Designing a small helical binder for a DUF3284 protein

The surface this binder covers is part helix and part sheet, with hydrophobic and aromatic side chains bordered by lysines and arginines. It belongs to a DUF3284 domain-containing protein from unclassified Candidatus Arthromitus, and the sequence shown may be just one domain of that protein. Every structure and outcome here is a computed prediction, plausible but untested by experiment.

Target sequence: MIEIKERLNVSAKDFFSKIEESVIYDIEQSMGKKMVVSDIRNGFKYTKNLKNKLGGRGEVEVVITHFASPKMYSANFKSASGVNTICYIIDEIDDENIDVIYKEEFVGKTGTANLNFKIMNFFYKKRSRKRASKRIRYIESYIKSNKE

Starting binder, 82 residues: EETEEEKEEKKEKKKLFASSIFNYSLEDLLLFQALVDLADKALKNKKGKKKALKILEKLLKEEDDEDVKKFIRFLIPQIINN

Predicted structure:
């Protein structure tokens, strides 16, 4: 499991709106039908396909487990290899300052005693922390650039 | 006032942002899992070792991320030595 916390200079509403946009886009691309935020409920499911750099493709079932604007978003991503869970928790400091807590966990179906899986988890977690922090900072920059 | 070119660039940037917020984490996980699967198959079946090494060496040359590179560098000697 990884967990990071970032202090941002944007409102909770603005940050969560970017999560909403990304979720709506992802669902519309996967299902081919138009969505609005009010259609999203706890337990909402959809399926998508992902491609990796090796050219492999994987079907992923997404279950949105918590959608509570502007405080919390969480989802499970089920694949043949296991379940990846993500969670964004947004704590309001004031109207323009928040703490964003990002959590991610992967529970694999195979190779839990395999040394390659253990070493994979070490490097995966290290990369995932760096990319999650960068992503959260990018969201902050994107919000600020759109307001200018 | 935005030009048509500026509007198209902003639209494309917004599209890239929306597609990436969740996919990066899953794409990374799928990549790392695919690397383990490749190495494990090569370790179990000697026929596939040469092909597996070729794929890993190509990815090592193309990859910019040091953590992915380090993991590939961890896998290669295992395939060669076993």
């Amino acid at each position: 499991m990884i967990e990071i916390k970032e202090r941002l200079n944007v409102s909770a509403k603005d940050f969560f709106s970017k999560i909403e946009e990304s979720v709506i886009y992802d669902i519309e691309q996967s299902m081919g039908k138009k969505m609005v935020v009010s259609d999203i409920r706890n337990g909402f499911k959809y399926t998508k396909n992902l491609k990796n750099k090796l050219g492999g493709r994987g079907e992923v079932e997404v279950v949105i487990t918590h959608f509570a604007s502007p405080k919390m978003y969480s989802a499970n991503f089920k694949s043949a290899s296991g379940v990846n869970t993500i969670c964004y928790i947004i704590d309001e400091i004031d109207d323009e300052n928040i703490d964003v807590i990002y959590k991610e966990e992967f529970v694999g179906k195979t190779g839990t005693a395999n040394l390659n899986f253990k070493i994979m988890n070490f490097f995966y977690k290290k990369r995932s922390r760096k990319r999650a922090s960068k992503r959260i900072r990018y969201i902050e920059s994107y919000i600020k650039s759109n307001k200018e | 006032e935005e030009t048509e070119e500026e509007k198209e660039e902003k639209k494309e940037k917004k599209k890239l942002f929306a597609s990436s917020i969740f996919n990066y984490s899953l794409e990374d996980l799928l990549l790392f899992q695919a690397l383990v699967d490749l190495a494990d198959k090569a370790l179990k079946n000697k026929k596939g070792k040469k092909k597996a090494l070729k794929i890993l060496e190509k990815l090592l040359k193309e990859e910019d991320d040091e953590d992915v590179k380090k993991f590939i560098r961890f896998l290669i000697p295992q395939i060669i030595n076993n």

The binder's first helix makes most of the contacts, while its third lies against the target helix running through M120, F123 and R127. Each mutant is built from, and compared with, the working design, meaning the best so far. Replaced residues are always the binder's, and their partners are marked as the target's.

1. Q: What does A18L+D67Y do? A18, in the first helix, rests on target Y25. D67, in the third, lies against target F123, K126 and R127 and forms salt bridges with K126 and K130. A: The result is a predicted gain, and both replacements enter the working design. L18 extends its reach to target E21 and S22, while Y67 keeps the packing without the salt bridges. Added nonpolar surface may outweigh the lost charge pairing, though neither replacement is tested alone.

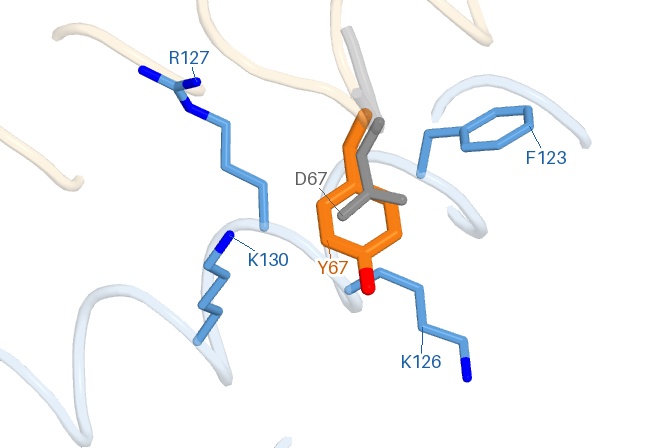
D67Y beside target F123, K126, R127 and K130, with the old side chain in gray, the new one in orange and target residues in blue. Throughout, dashed lines are the polar contacts of just the one model drawn; some don't hold up in repeat predictions, and the text doesn't count them.

2. Q: F71 covers target I119, M120 and F123, and L75, a helical turn away, touches target N116. How does F71L+L75T fare? A: It is a poorer predicted binder. L71 retains only target M120, and T75 shifts onto that same methionine. The smaller side chains probably leave this hydrophobic patch underfilled.

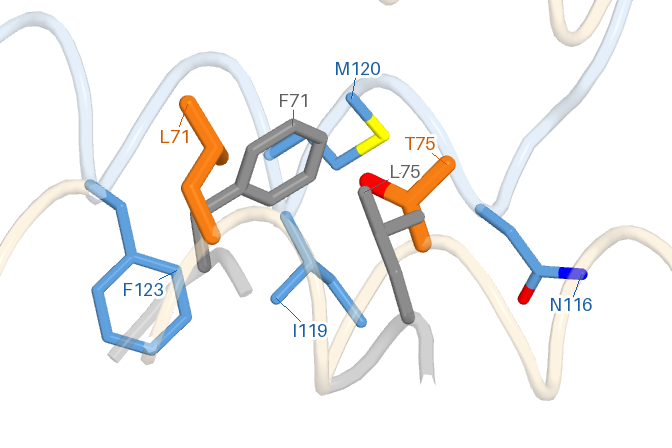
F71L+L75T with target N116, I119, M120 and F123.

3. Q: What follows from F32I+Y67W? F32, in the first helix, nestles among target M120, F123, Y124 and R127, and Y67 lies on target F123, K126 and R127. A: A predicted loss follows. I32 only grazes target Y124, and W67 lets go of K126. A short, branched isoleucine seems unable to span the space the phenyl ring fills, although the tryptophan may contribute too.

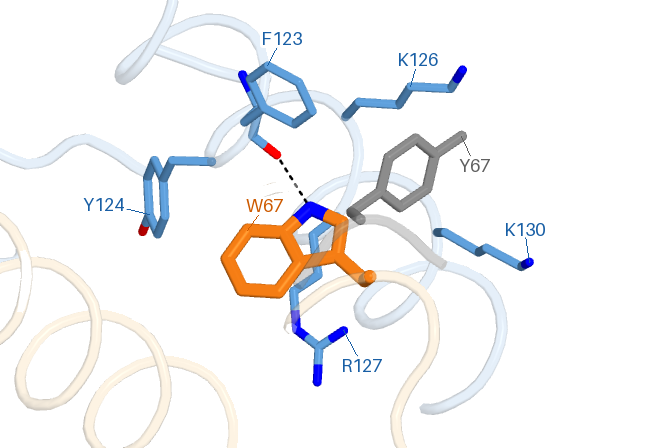
Y67W with target F123, K126, R127 and K130.

4. Q: I21 sits against target S22, R135 and I139, while D40, farther along the first helix, hydrogen-bonds to target N114 and N116. What about I21Y+D40H? A: This mutant is a poorer predicted binder. Y21 loses target S22 and a backbone hydrogen bond with R135, and H40 finds no lasting partner. Tyrosine may be too bulky here, but the missing bonds at position 40 could also account for the result.

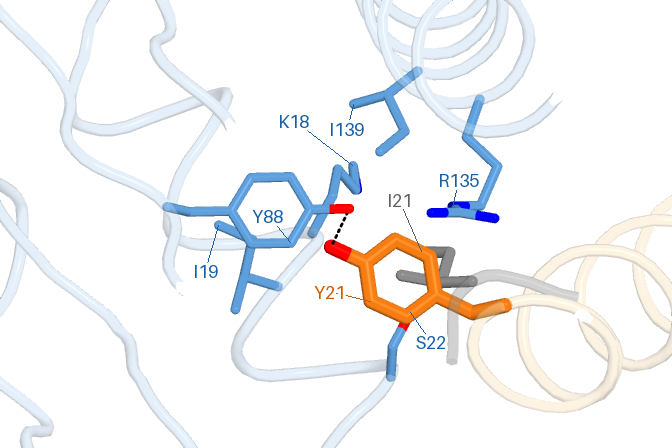
I21Y with target K18, S22, R135 and I139.

5. Q: How does S19M+F71W compare? S19 brushes target Y25, and F71 covers target I119, M120 and F123. A: It brings a predicted loss. M19 settles on target Y25, but W71 trades I119 and F123 for Y124 and R127, and the binder's D28 loses packing against the target's arginines. Both leucine and tryptophan at 71 give up target I119 and F123, suggesting that phenylalanine has the shape this patch needs.

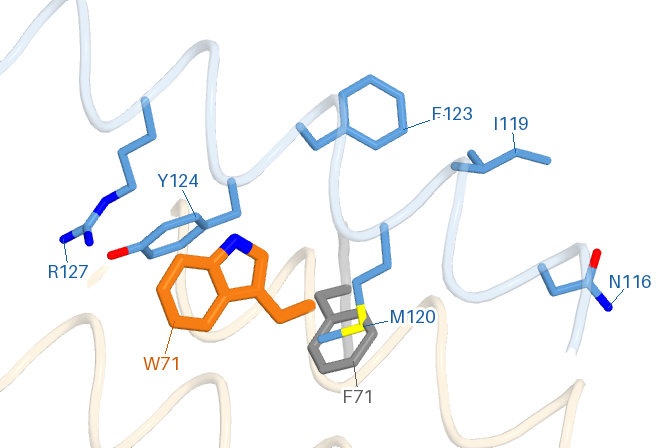
F71W with target I119, M120, F123, Y124 and R127.

6. Q: F32 and Y67 both lean on target F123 and R127, while I55, in the second helix, just reaches target L54. What comes of F32Y+I55Q+Y67Q? A: The model gives a predicted loss. Y32 keeps the phenylalanine's partners, Q55 has no stable contact, and Q67 leaves target F123. Losing a ring at 67 may matter, as may placing a hydroxyl in the nonpolar surroundings of position 32.

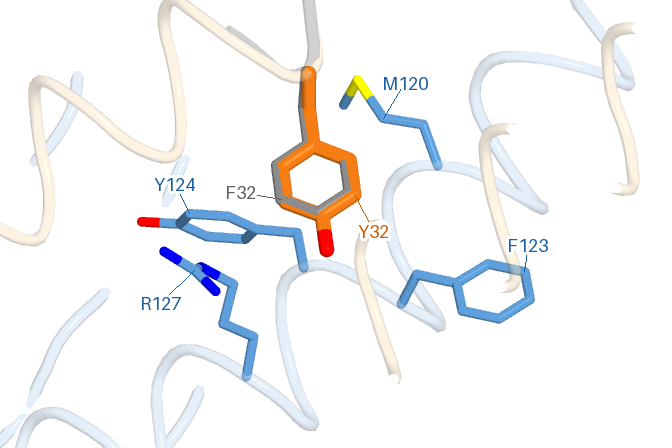
F32Y with target M120, F123, Y124 and R127.

7. Q: What happens when hydroxyls are added or removed in F17Y+S20T+Y67F, which also gives position 20 a methyl group? F17 contacts target K18, Y138, I139 and Y142, S20 grazes target R135 and Y138, and Y67 lies on target F123, K126 and R127. A: The mutant is a poorer predicted binder. Y17 hydrogen-bonds to target E21 but leaves I139, and the binder's L18 loses target S22. T20 only skims R135, and F67 keeps the tyrosine's partners. The new hydrogen bond may not repay the disturbed packing.

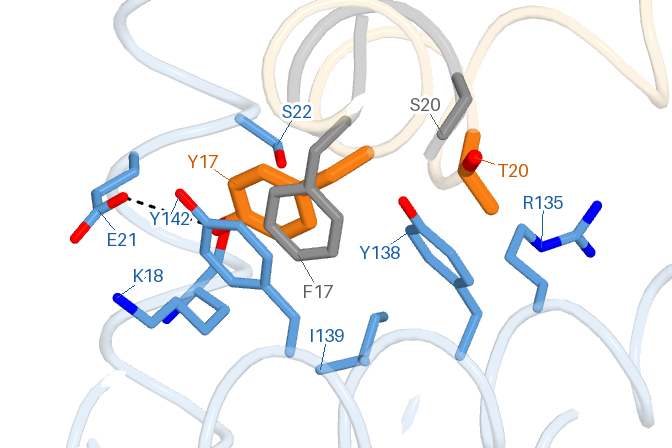
F17Y+S20T with target K18, E21, R135, Y138, I139 and Y142.

8. Q: L26 faces the sheet at target L50, V60 and F77, and L31 touches target K53 in a loop. How does L26I+L31Y do? A: It is a better predicted binder and becomes the working design. I26 keeps target L50 and F77, Y31 stays on K53, and the binder's S25 gains a backbone hydrogen bond with target Y124. These small shifts do not clearly explain the result.

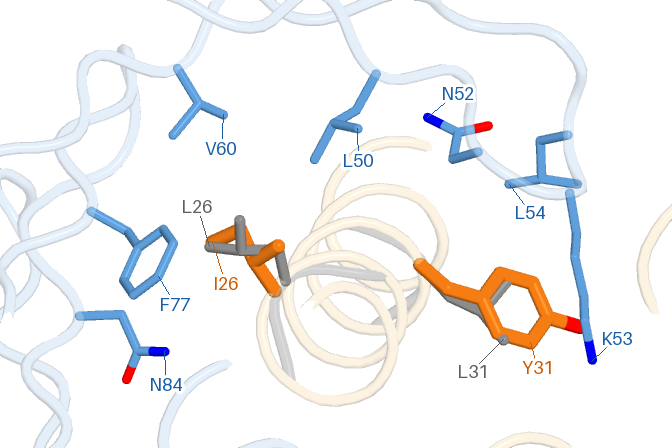
L26I+L31Y with target L50, K53, V60 and F77.

9. Q: What is the effect of L18K+L29M+F74L? L18 touches target E21, S22 and Y25, L29 sits among target N84, F106 and Y124, and F74 covers target L115, N116 and I119. A: The effect is a predicted loss. K18 forms no salt bridge with target E21, M29 swaps target N84 for M120, and L74 abandons the ring's partners for target F123. Packing changes at all three sites, so any could be responsible.

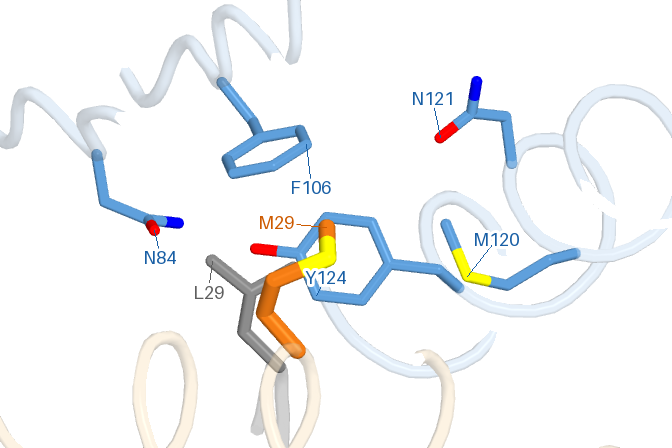
L29M with target N84, F106, M120 and Y124.

10. Q: S20 makes only glancing contact with target R135 and Y138. What does S20E do on its own? A: It yields a predicted gain and joins the working design. E20 packs against target Y138 and hydrogen-bonds to it, although the binder's N23 loses its bond to target K48. The credit here belongs to one replacement, probably because glutamate reaches farther than serine and suits the positively charged neighborhood.

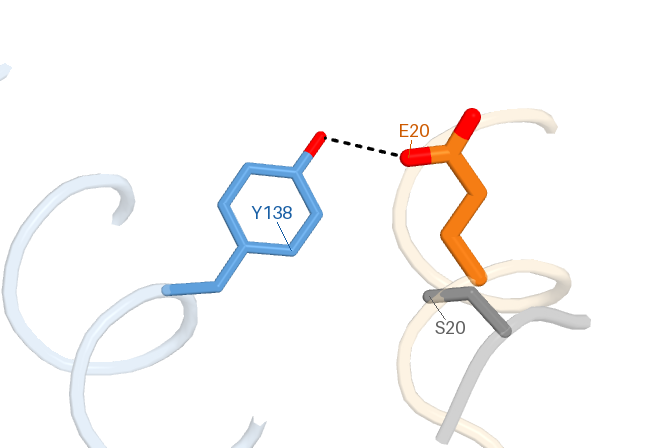
S20E beside target Y138.

11. Q: Y24 now has no regular partner, S25 hydrogen-bonds to target Y102 and E104, and K70 rests on target F123. Where does Y24G+S25A+K70G lead? A: To a predicted gain, so all three are carried forward. G24 makes a backbone hydrogen bond with target R131, A25 keeps only the backbone bond with target Y124, and G70 scarcely meets F123. The binder's E20 now forms salt bridges with target R131 and R135. Removing the tyrosine may give those arginines room to approach, even though glycine usually destabilizes a helix.

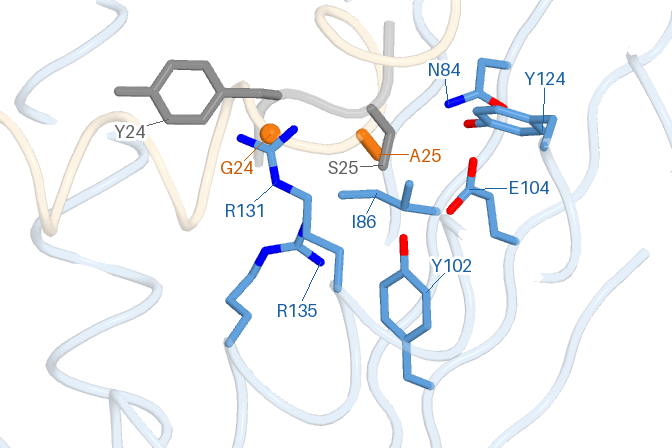
Y24G+S25A with target Y102, E104, Y124, R131 and R135.

12. Q: How does L18F+L29Y+L75Q perform? L18 lies on target E21, S22 and Y25, L29 on target N84, F106 and Y124, and L75 on target N116. A: It is a poorer predicted binder. F18 keeps the same partners, Y29 adds target M120, and Q75 loosens on N116. The binder's K14 also loses a salt bridge with target E21. The rings may crowd sites that leucine already fills.

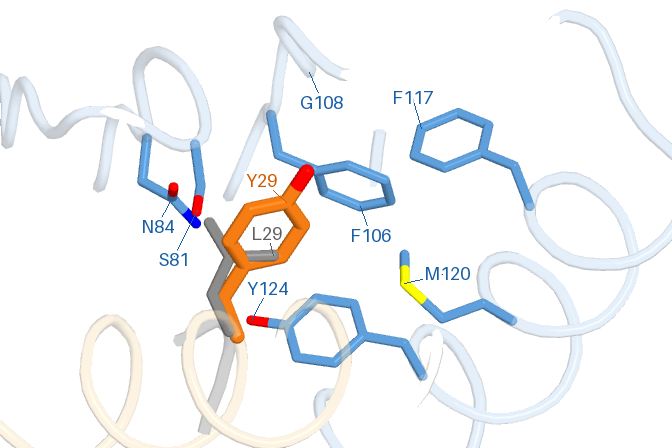
L29Y with target N84, F106, M120 and Y124.

13. Q: K14 pairs with target E21, Q33 grazes target S81, F106 and M120, V36 touches target N116 and M120, and F74 covers target L115, N116 and I119. What does K14R+Q33L+V36L+F74Y bring? A: A better predicted binder emerges and becomes the working design. R14 preserves the salt bridge, L33 packs firmly where glutamine only brushed, and L36 adds target F117. Y74 leaves target L115 but hydrogen-bonds to N116. Fuller hydrophobic packing and the new bond are plausible contributors that this mutant cannot separate.

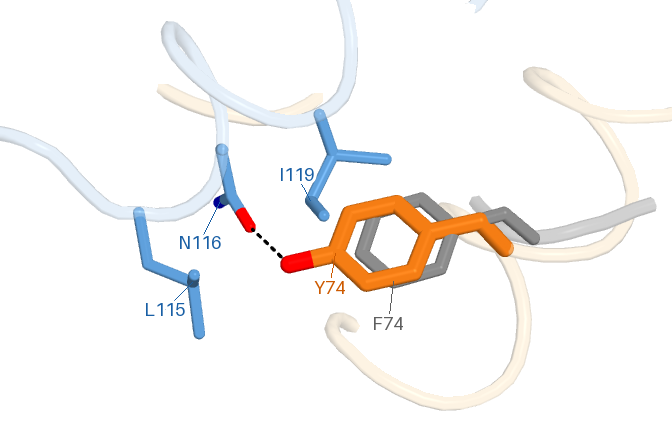
F74Y with target L115, N116 and I119.

14. Q: What about F22I+L30M+G48L? F22 contacts target S22, V23, D26, V62 and F77, L30 touches target L50, and G48, in the second helix, has no steady partner. A: Predicted binding is about the same, and the working design stands. I22 exchanges target V62 and F77 for Y73, M30 stays on L50, and L48 remains off the interface. The site at 22 appears to accept another hydrophobic shape.

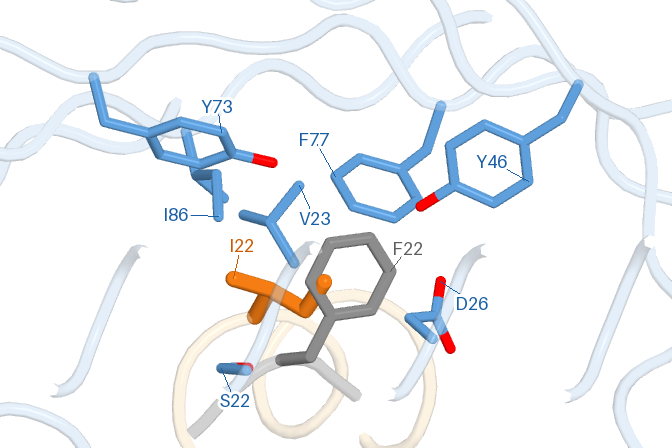
F22I with target S22, V23, D26, Y73 and F77.

15. Q: G24 now skims target R135, Y31 rests on target K53, D40 brushes target N114 and N116, and D65, in a loop, forms salt bridges with target R127 and K130. How does G24D+Y31Q+D40Y+D65Y fare? A: The predicted loss is large. Q31 hydrogen-bonds to the backbone of target K53, and Y40 makes only faint contacts. Y65 cannot keep the salt bridges, and although D24 pairs with target R131, the binder's E20 loses both R131 and R135. The likeliest cause is the disrupted charge pairing, with D24 perhaps competing against E20.

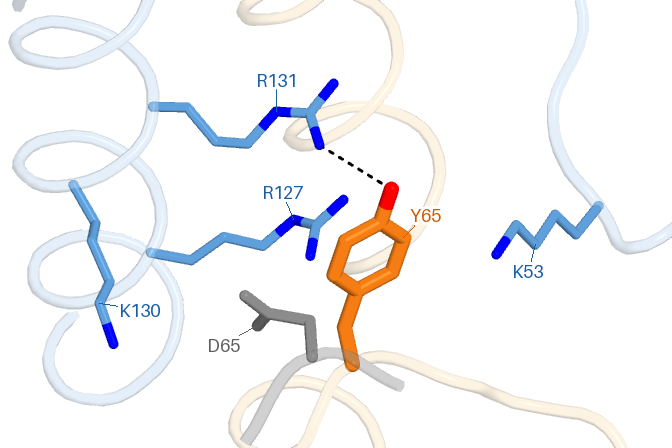
D65Y with target K53, R127, K130 and R131.

16. Q: F22 lies between the target helix at S22, V23 and D26 and the sheet at V62 and F77, whereas G48 and K69 have no consistent partners. What does F22I+G48L+K69A do? A: There is no clear predicted gain or loss, so it is not adopted. I22 again moves to target Y73, and L48 and A69 make no lasting contact. This supports the inference that isoleucine is tolerated at 22.

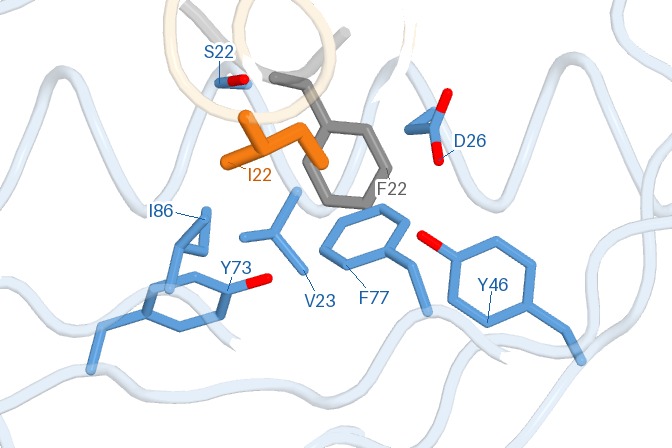
F22I with target V23, D26, Y46, Y73 and F77.

17. Q: What follows from R14E+L29R, given that R14 pairs with target E21 and L29 packs among target N84, F106 and Y124? A: A poorer predicted binder results. E14 loses the salt bridge and turns to target Y142, while R29 keeps leucine's partners and hydrogen-bonds to target N121. Repulsion from target E21 and a charge placed among aromatic rings are both possible costs.

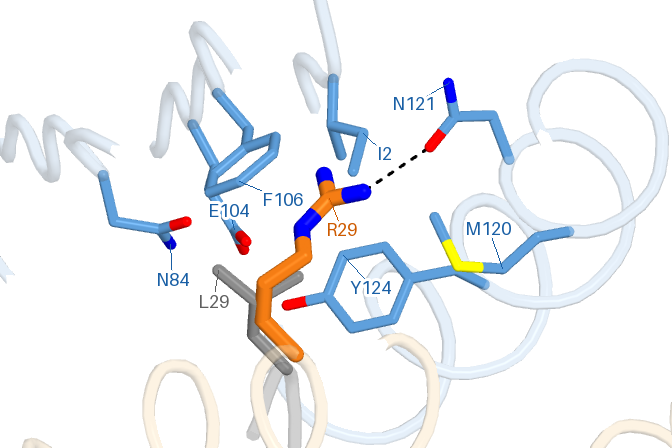
R14E+L29R, shown at L29R with target N84, F106, N121 and Y124.

18. Q: L29 sits by target N84, F106 and Y124, Y31 on target K53, and V68 on target R127. How does L29F+Y31N+V68D compare? A: It ends in a predicted loss. F29 keeps the same partners, N31 bonds to the backbone of target K53, and D68 forms salt bridges with target K53, R127 and R131. However, the binder's E20 loses target R131 and its F32 loses target F123. The added acid may draw an arginine from an existing partner, or the larger ring may disturb nearby packing.

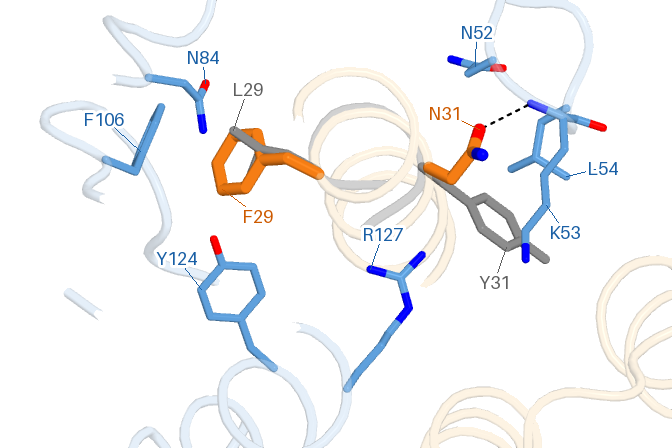
L29F+Y31N with target N52, K53, N84, F106 and Y124.

The best design overall is mutant 13, a far better predicted binder than the start, with a confidently modelled interface. It carries K14R+A18L+S20E+Y24G+S25A+L26I+L31Y+Q33L+V36L+D67Y+K70G+F74Y.

Final sequence: EETEEEKEEKKEKRKLFLSEIFNGAIEDLLYFLALLDLADKALKNKKGKKKALKILEKLLKEEDDEYVKGFIRYLIPQIINN

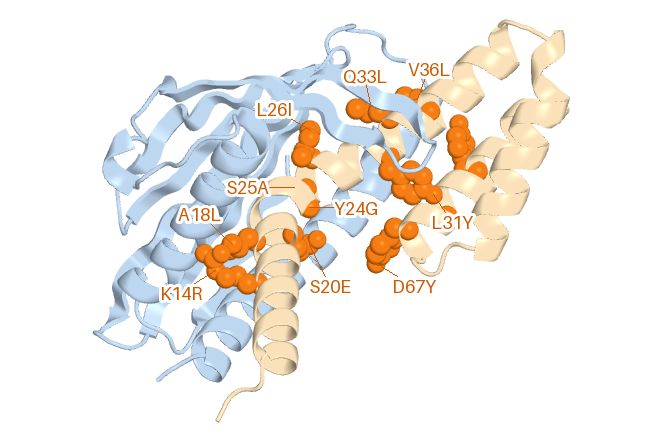
The final complex, with the target in pale blue, the binder in pale orange and side chains that differ from the start as orange spheres.

For this target, the predictions favor a well-fitted hydrophobic core. Binder F32 and F71 cover the target's M120 and F123, while leucines at 29, 33 and 36 fill the stretch around target F106, F117 and Y124. Along the same helix, binder F17, L18 and I21 meet the target helices bearing S22 and I139, and position 22 accepts phenylalanine or isoleucine. Tyrosines at 31, 67 and 74 suit the partly polar edges.

Around that core, the predictions favor acids at binder positions 20, 28 and 65 facing target R127, K130, R131 and R135, small residues at 24 and 25, and a positive charge at 14 opposite target E21. They argue against replacing binder L29, F32 or F71, removing D65, or adding acids that compete for the same arginines. These cautions all come from combined replacements, and only E20 shows its predicted benefit alone.